The starting design is a 76-residue minibinder that lays its first strand alongside a strand of its target, a DUF3828 domain-containing protein from Hyphomicrobiales, and rests its first helix on the adjoining sheet. Every structure and outcome described here comes from computation on the modelled interface, not from measurement.

The target sequence, which may cover only one domain, is: MKYEVLIAAFAMLAPTAAFAGEALDAVKPFYDHIGTELDPTERGRFVDPAKSVLDARDRLVKSGQGDCLDDNMALDNAAYDKAEFDKSLKLAESENGETAVVVAAFMASNEPHRMQWKLKKVDGQWKIADLLSVTNEWALSQYQCE

The starting binder sequence is: MLKFRFYFNNPDDFDIDDIVDMFIELLPPQEENEELKKEMIQALLAAKDDGDEDEALRVIEEYEEKFEEAEEREQQ

In silico complex, binder last:
């Protein structure tokens, strides 16, 4: 069994009993199951401005008019090797009241990548408002799916 | 309240340079505690230059408390 290290608010290192913060928990599923951000059944995890782009994309796909988004957006649109990615994945979060940022760092195709997830707390739940690549300087909210 | 948390999928791949760089990117760009933010960044960069992982983690924990205390004073 692979050991995961989760760091609570006041400790940076914990072997087997660590846990992620609440905003981090909202992001981790997209790295547990690559491609989740493109699954229409997962739209409840998003709020605007990201949700509007994803909803527009879903309408295009449903109507057979193509797909305006790239694959593996959580991985910076990169092809990846599972072992390389799993070995290298790090997540960090910063929560400030009703907003949060999660940064994901990983290796894909022998290159380092950093993604930024922007979150808002809505009705007591962390929702994803945007996904950005620090490395390649794109943002999900800026995709044109109209 | 400002809170910081880390998750490593593989704890053997700990890299202080990544940790410091990720934390600097997590800091809010413009807020009332700008001087406290500058202090944290300077302390993190010093720990990075020294390769001192324990100091980097200590700085993160220390400044989380300082941001919380500063937020509490604003409410009074």
């Amino acid at each position: 069994m692979k050991y995961e290290v989760l760091i609570a608010a006041f400790a940076m290192l914990a072997p087997t009993a660590a846990f992620a913060g609440e905003a981090l928990d909202a992001v981790k599923p997209f790295y547990d199951h690559i491609g989740t951000e493109l699954d229409p059944t997962e739209r409840g995890r998003f709020v605007d401005p990201a949700k509007s782009v994803l909803d527009a994309r879903d309408r295009l796909v449903k109507s057979g008019q193509g797909d305006c988004l790239d694959d593996n957006m959580a991985l910076d649109n990169a092809a990846y090797d599972k072992a390389e990615f799993d070995k290298s994945l790090k997540l960090a979060e910063s929560e400030n009241g009703e907003t949060a940022v999660v940064v994901a760092a990983f290796m894909a195709s022998n290159e380092p990548h950093r993604m930024q997830w922007k979150l808002k707390k809505v009705d007591g739940q962390w929702k994803i408002a945007d996904l950005l690549s620090v490395t390649n300087e794109w943002a999900l909210s800026q995709y044109q799916c109209e | 309240m400002l809170k910081f948390r880390f998750y490593f999928n593989n704890p053997d791949d700990f890299d202080i340079d990544d940790i410091v760089d990720m934390f600097i990117e997590l800091l809010p760009p413009q807020e009332e505690n700008e001087e406290l933010k500058k202090e944290m960044i300077q302390a993190l960069l010093a720990a990075k230059d020294d390769g001192d992982e324990d100091e980097a983690l200590r700085v993160i924990e220390e400044y989380e408390e300082k941001f919380e205390e500063a937020e509490e004073r604003e409410q009074q």

The binder's Lys3, Arg5 and Tyr7 pair through backbone hydrogen bonds with target Glu95, Glu93 and Leu91, and Asn9 continues the pairing with target Leu89. Asp13 and Asp18 form salt bridges with target Lys90. From the first helix, Met22 and Leu26 lie against target Ala92 and Val103, while Glu25 forms a salt bridge with target Arg114. Below, residues belong to the binder unless assigned to the target. Each variant is built on, and compared with, the parent sequence, meaning the best design up to that point.

With N9I and D21E included, the binder is predicted to track the parent sequence closely. In the loop after the strand, Ile9 still rests on target Leu89 but loses the hydrogen bonds that Asn9 makes with the backbones of target Asp86 and Leu89. The pose shifts, Asn10 leaves target Lys87, and Asp13 leaves target Lys90. The backbone of Glu21, in the first helix, gains a hydrogen bond to target Arg114, which may offset these losses. Neither replacement is kept.

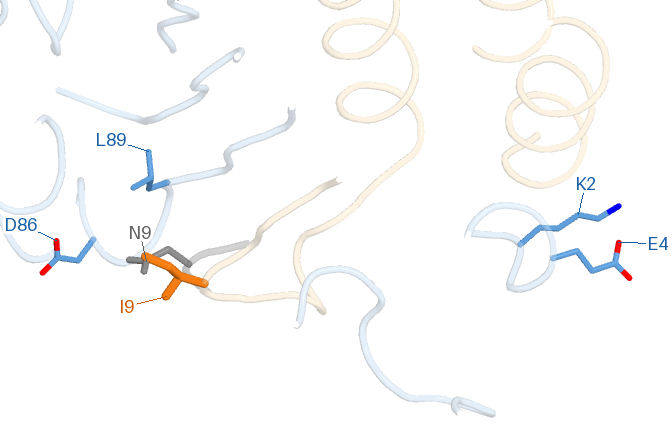
N9I near target Asp86 and Leu89, with the old side chain gray, the new one orange and the target's residues blue. The close-ups each come from a single predicted structure, whose polar contacts are dashed; the text counts only contacts that most of the models share.

Against the parent sequence, L57W with E64Y is predicted to leave binding essentially unchanged. Both positions lie in the third helix and initially have no lasting contact with the target. The large Trp57 ring reaches target Ile7, and Arg5 gains a salt bridge with target Asp25, while Tyr64 stays clear. Added contacts need not bring an advantage, and the parent stays.

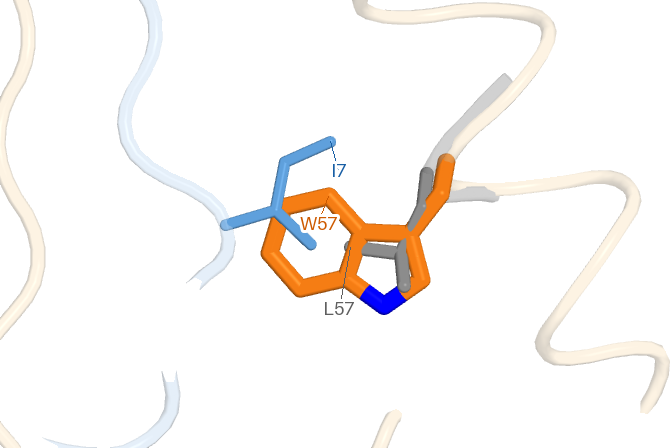
L57W beside target Ile7, with the old binder superimposed on the new pose.

When the F8V and E71Q variant is set against the parent sequence, its predicted binding is superior. Val8 touches target Lys90 just as Phe8 does, and its branched side chain suits a strand. Gln71, in the third helix, now grazes target Asn96, and a shift in pose brings Leu2 against that same residue. Either replacement could be responsible, and both enter the parent sequence.

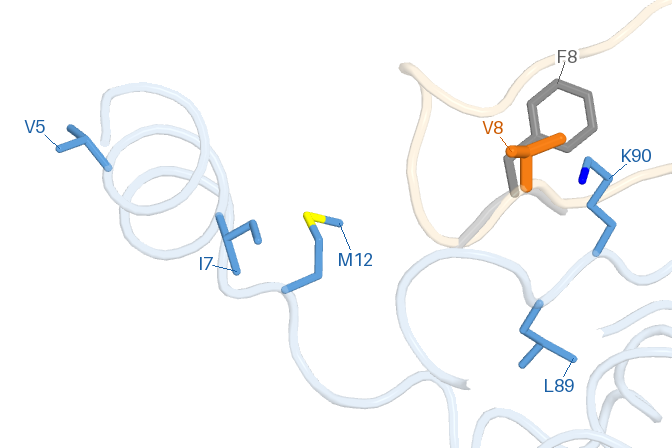
F8V with target Val5, Ile7, Met12, Leu89 and Lys90.

As long as K3F and E25M are included, the binder is expected to stay level with the parent. Phe3 loses the backbone pairing with target Glu95 and only skims the strand. Met25 trades the salt bridge to target Arg114 for packing against it and target Val134, while staying on target Val103. In the shifted pose, Phe14 meets target Lys90 and Leu2 leaves target Asn96. Gains and losses seem to cancel, and the pair is dropped.

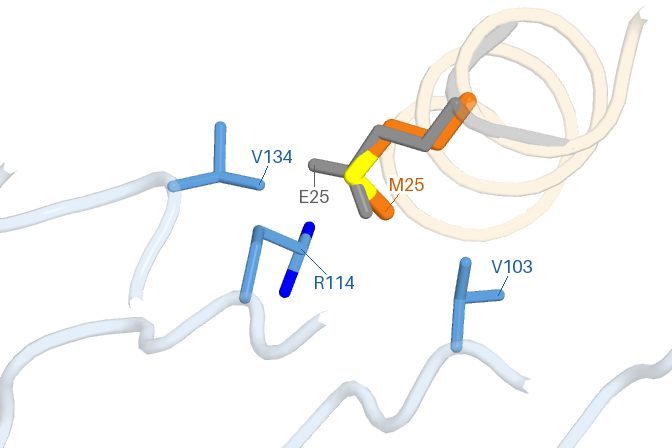
E25M with target Val103, Arg114 and Val134, the old binder overlaid on the new pose.

Relative to the parent, N9K with M22Y is predicted to make little difference. Lys9 swaps the hydrogen bond to the backbone of target Asp86 for a salt bridge with its side chain, and still pairs with target Leu89. Tyr22 keeps target Lys90, Ala92 and Ala105 and reaches Arg114, but loses Leu91 and Val103, perhaps because a rigid ring follows the sheet less closely than methionine. The pose moves, and the parent is retained.

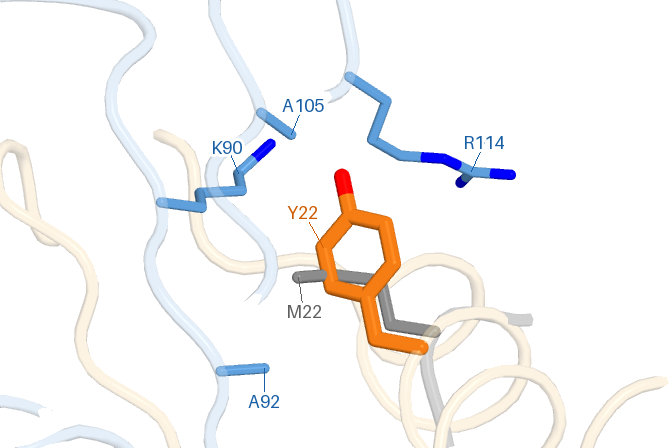
M22Y with target Lys90, Ala92, Ala105 and Arg114, the old binder overlaid on the new pose.

The K3N and M22T variant is compared with the parent, and its modelled binding is inferior. No reliable pose emerges, so its contacts cannot be read. Threonine is short and a poor helix former, and plausibly cannot cover the patch beneath Met22 as methionine or tyrosine can. Asn3 may also disturb the pairing with target Glu95. Both are discarded.

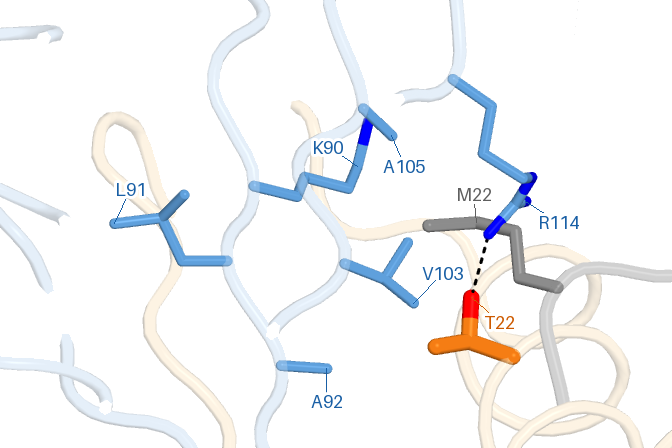
M22T with target Lys90, Leu91, Ala92, Val103, Ala105 and Arg114.

With M1K and F6Y in place, the binder is predicted to keep pace with the parent. Lys1, like Met1, only brushes target Glu95, Asn96 and Gly97. On the strand, Tyr6 sits against target Ala92 as Phe6 does. Phe23 also reaches target Ala92, and Gln71 hydrogen-bonds to target Asn96, but these additions bring no clear benefit and the parent stands.

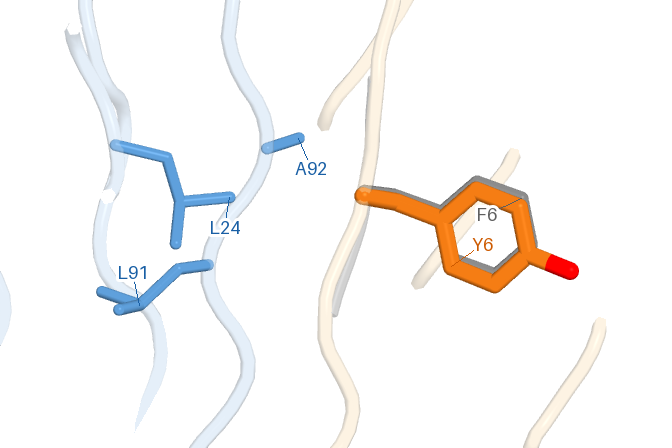
F6Y with target Leu24, Leu91 and Ala92.

Against the parent, N9Q with D21N is computed to leave affinity much the same. The longer Gln9 keeps the pairing with target Leu89 but misses the backbone of target Asp86. Asn21 settles against target Arg114, which Asp21 hardly reaches. As the pose shifts, the backbone of Glu25 bonds to target Gln116, and Phe23 and Gln71 make the same new contacts as in the previous variant. The pair is not adopted.

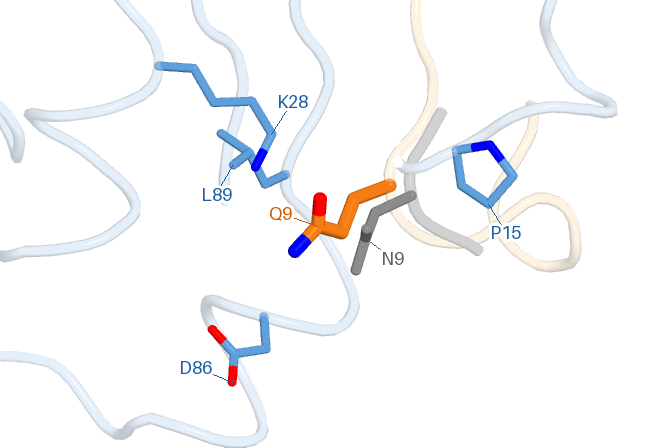
N9Q with target Pro15, Lys28, Asp86 and Leu89, the old binder overlaid on the new pose.

Set against the parent sequence, the Y7Q and D18T variant shows stronger predicted binding. Gln7 preserves the backbone pairing with target Leu91 while giving up the tyrosine's packing on target Leu24, Lys28 and Leu91. Thr18, in the first helix, loses the salt bridge to target Lys90. Meanwhile Ile19 comes against target Lys90 and Phe23 against target Ala92. The helix may seat better, although the contacts do not clearly explain the gain. Both replacements are carried forward.

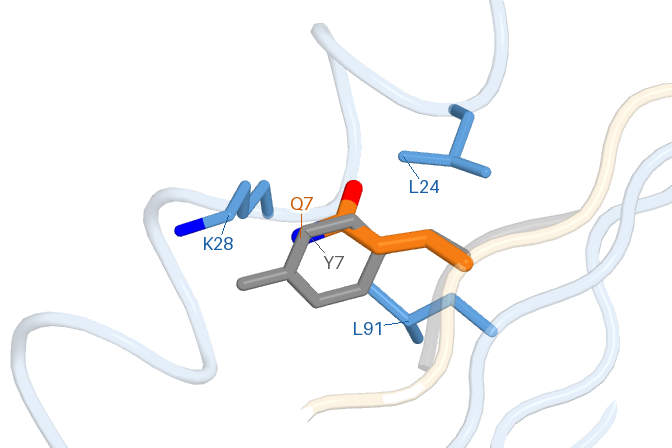
Y7Q with target Leu24, Lys28 and Leu91.

When F4V and L26M are included, the binder is predicted to underperform the parent. The small Val4 scarcely reaches target Ser94, on which Phe4 rests. Met26 keeps much of the leucine's footprint but loses target Val102 and Val103. The pose shifts, and the contacts of Ile19 and Phe23 disappear. Thinner packing from both strand and helix is a likely cause, and the variant is rejected.

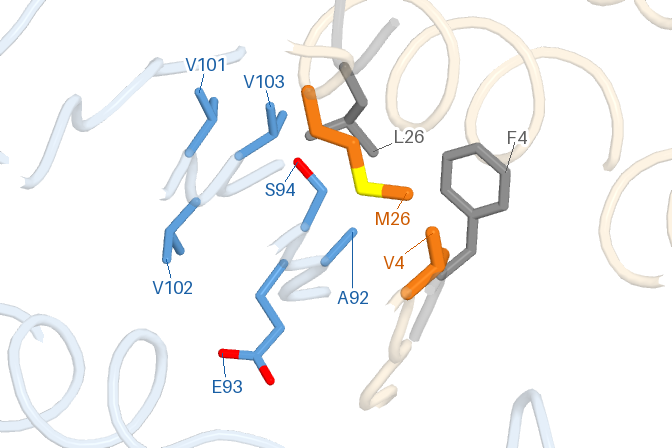
L26M and F4V with target Ala92, Glu93, Ser94 and Val101 to Val103.

Against the parent, F6Y alone is predicted to leave binding about where it is. Either ring lies on target Ala92, and the added hydroxyl finds no target partner. This agrees with the earlier paired test and suggests that the two aromatics are interchangeable here. Phe6 stays.

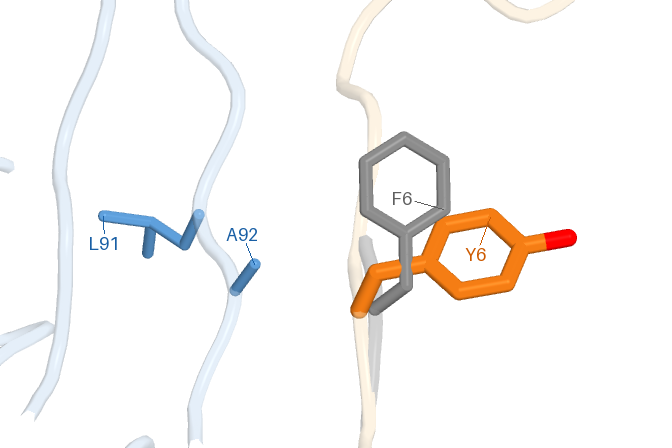
F6Y with target Leu91 and Ala92.

The F4W and A56L variant is set against the parent, and its computed binding is superior. Trp4 still packs against target Ser94 and adds a hydrogen bond to it, something the indole NH allows and a phenyl ring does not. Position 56, in the third helix, remains off the interface. In the shifted pose, Met1 pairs with the backbone of target Gly97, Lys3 packs against target Glu95, and Gln7 meets target Leu24. Ile19 loses its contact, and Leu26 loses target Val102 and its backbone bond to target Ser94. Trp4 is the more obvious contributor, but Leu56 could help the fold, and both join the parent sequence.

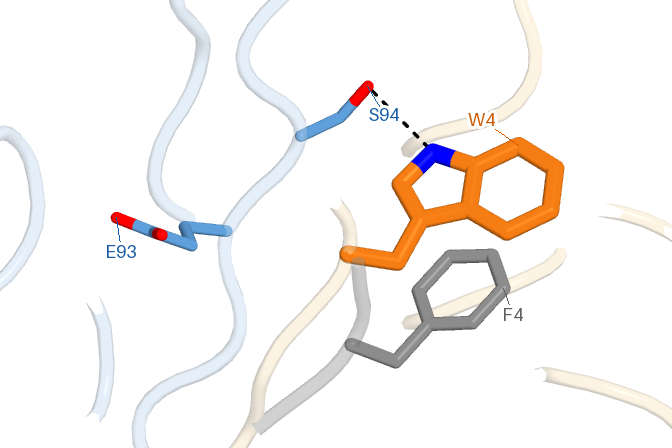
F4W with target Glu93 and Ser94.

With N9A included, the binder is expected to fall behind the parent. Ala9 still pairs with target Leu89 and gains a backbone bond to target Tyr3, but cannot hydrogen-bond through its side chain to target Asp86. Asp13 also releases target Lys90. Earlier variants give up the same Asp86 backbone bond without a net penalty, so its loss is not a full explanation; their larger side chains or accompanying replacements may compensate. Asn9 is kept.

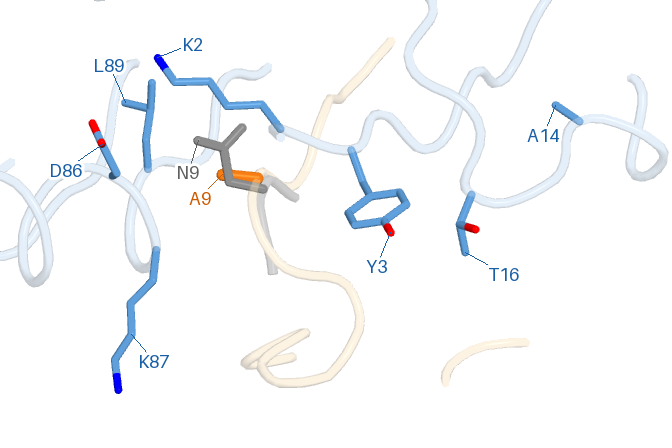
N9A with target Tyr3, Asp86, Lys87 and Leu89.

Relative to the parent, E69A is predicted to have no clear effect on binding. This third-helix position makes no persistent target contact as either glutamate or alanine. The pose shifts, but the charge appears dispensable, and the parent is left as it is.

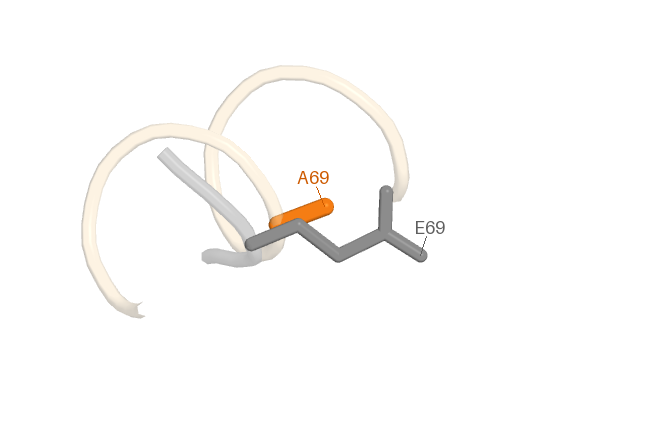
E69A, with no target residue near enough to be drawn.

Compared with the parent, the W4F and D13N variant has inferior predicted binding. Phe4 loses the hydrogen bond to target Ser94, while Met1 and Lys3 lose contacts with target Gly97 and Glu95. In the loop, neutral Asn13 keeps its backbone bond to target Lys90 and adds a bond to the backbone of target Lys87, but cannot form the salt bridge. Either loss could matter, so Trp4 and Asp13 both remain.

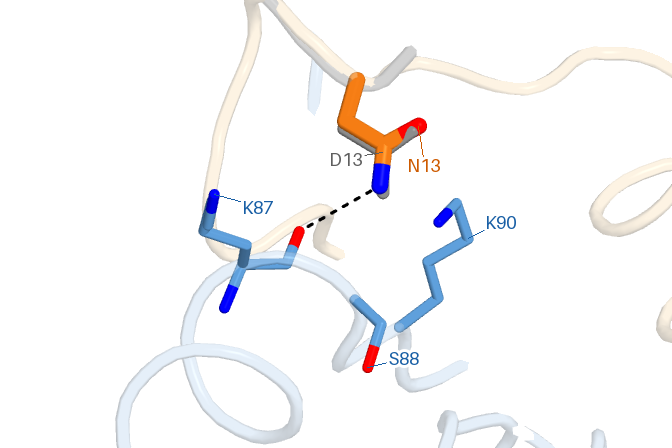
D13N with target Lys87, Ser88 and Lys90.

As long as R58F is included, the binder is predicted to perform much like the parent. Neither arginine nor phenylalanine holds a contact with the target from this part of the third helix. The pose moves and Lys3 loses its salt bridge to target Glu95, with no evident cost. The replacement is set aside.

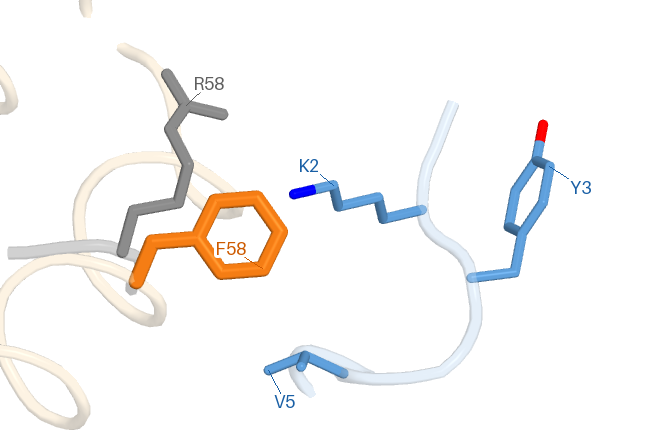
R58F with target Lys2, Tyr3 and Val5.

Against the parent, P11E is predicted to make a far poorer binder. Pro11 only grazes target Ala11, and Glu11 has no stable contact, so the contacts do not account for so large a drop. Proline restricts the backbone, and may hold the loop in the shape that presents Asn9 and Asp13 to the target. Pro11 is retained.

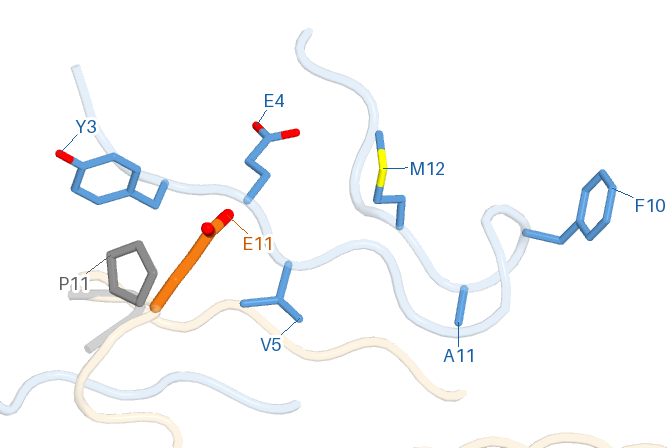
P11E with target Tyr3, Glu4, Val5, Phe10, Ala11 and Met12.

The N10D variant is set against the parent, and its modelled binding is superior. Asp10 lies against target Lys87 as Asn10 does, but now places a negative charge beside the lysine. No salt bridge appears, so a looser electrostatic attraction is a reasonable inference. Met22 also gains target Ala104, and Gln71 hydrogen-bonds to target Asn96. The replacement is carried forward.

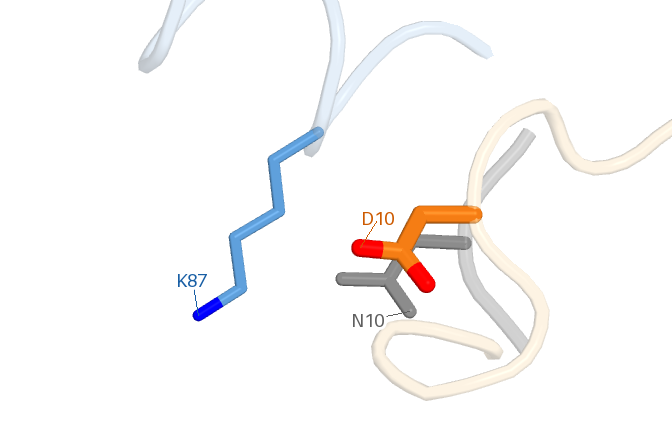
N10D beside target Lys87.

This variant is the best design overall, combining F4W, Y7Q, F8V, N10D, D18T, A56L and E71Q. Its interface is modelled with confidence, and it is predicted to bind far better than the starting design.

The final sequence is: MLKWRFQVNDPDDFDIDTIVDMFIELLPPQEENEELKKEMIQALLAAKDDGDEDELLRVIEEYEEKFEEAQEREQQ

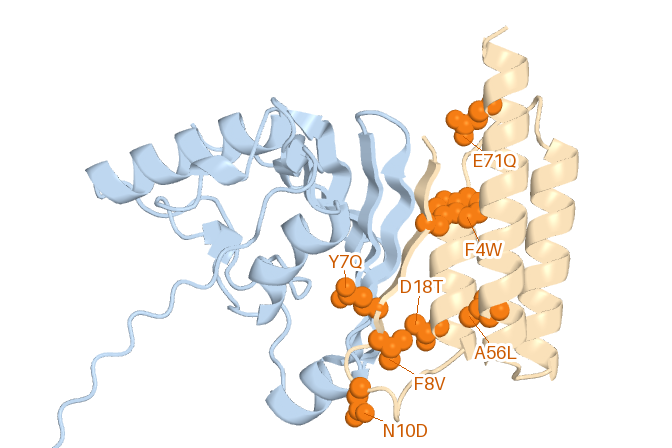
The whole final complex, with the target pale blue, the binder pale orange and the side chains that differ from the start as orange spheres.

For this target, the predictions favor a binder strand that pairs along target Leu89 to Gly97. The preferred strand has Lys3 near target Glu22, Glu93 and Glu95, a large aromatic that can hydrogen-bond to target Ser94 at position 4, and phenylalanine or tyrosine at position 6. Positions 7 and 8 do not need rings, as glutamine and valine serve there.

In the loop, the predictions favor Asn9 against the backbone of target Asp86, proline at position 11, and aspartates at positions 10 and 13 facing target Lys87 and Lys90. In the first helix, they favor sizeable hydrophobic side chains, Met22 and Leu26, over target Ala92 and Val103, with Glu25 beside target Arg114 and no need for a charge at position 18. Apart from Gln71 near target Asn96, the third helix offers little direct contact.

The clearest changes to avoid are glutamate in place of Pro11 and alanine in place of Asn9. Shrinking positions 4 or 22, replacing Leu26 with methionine and neutralizing Asp13 also look unfavorable, though each is seen only alongside another replacement.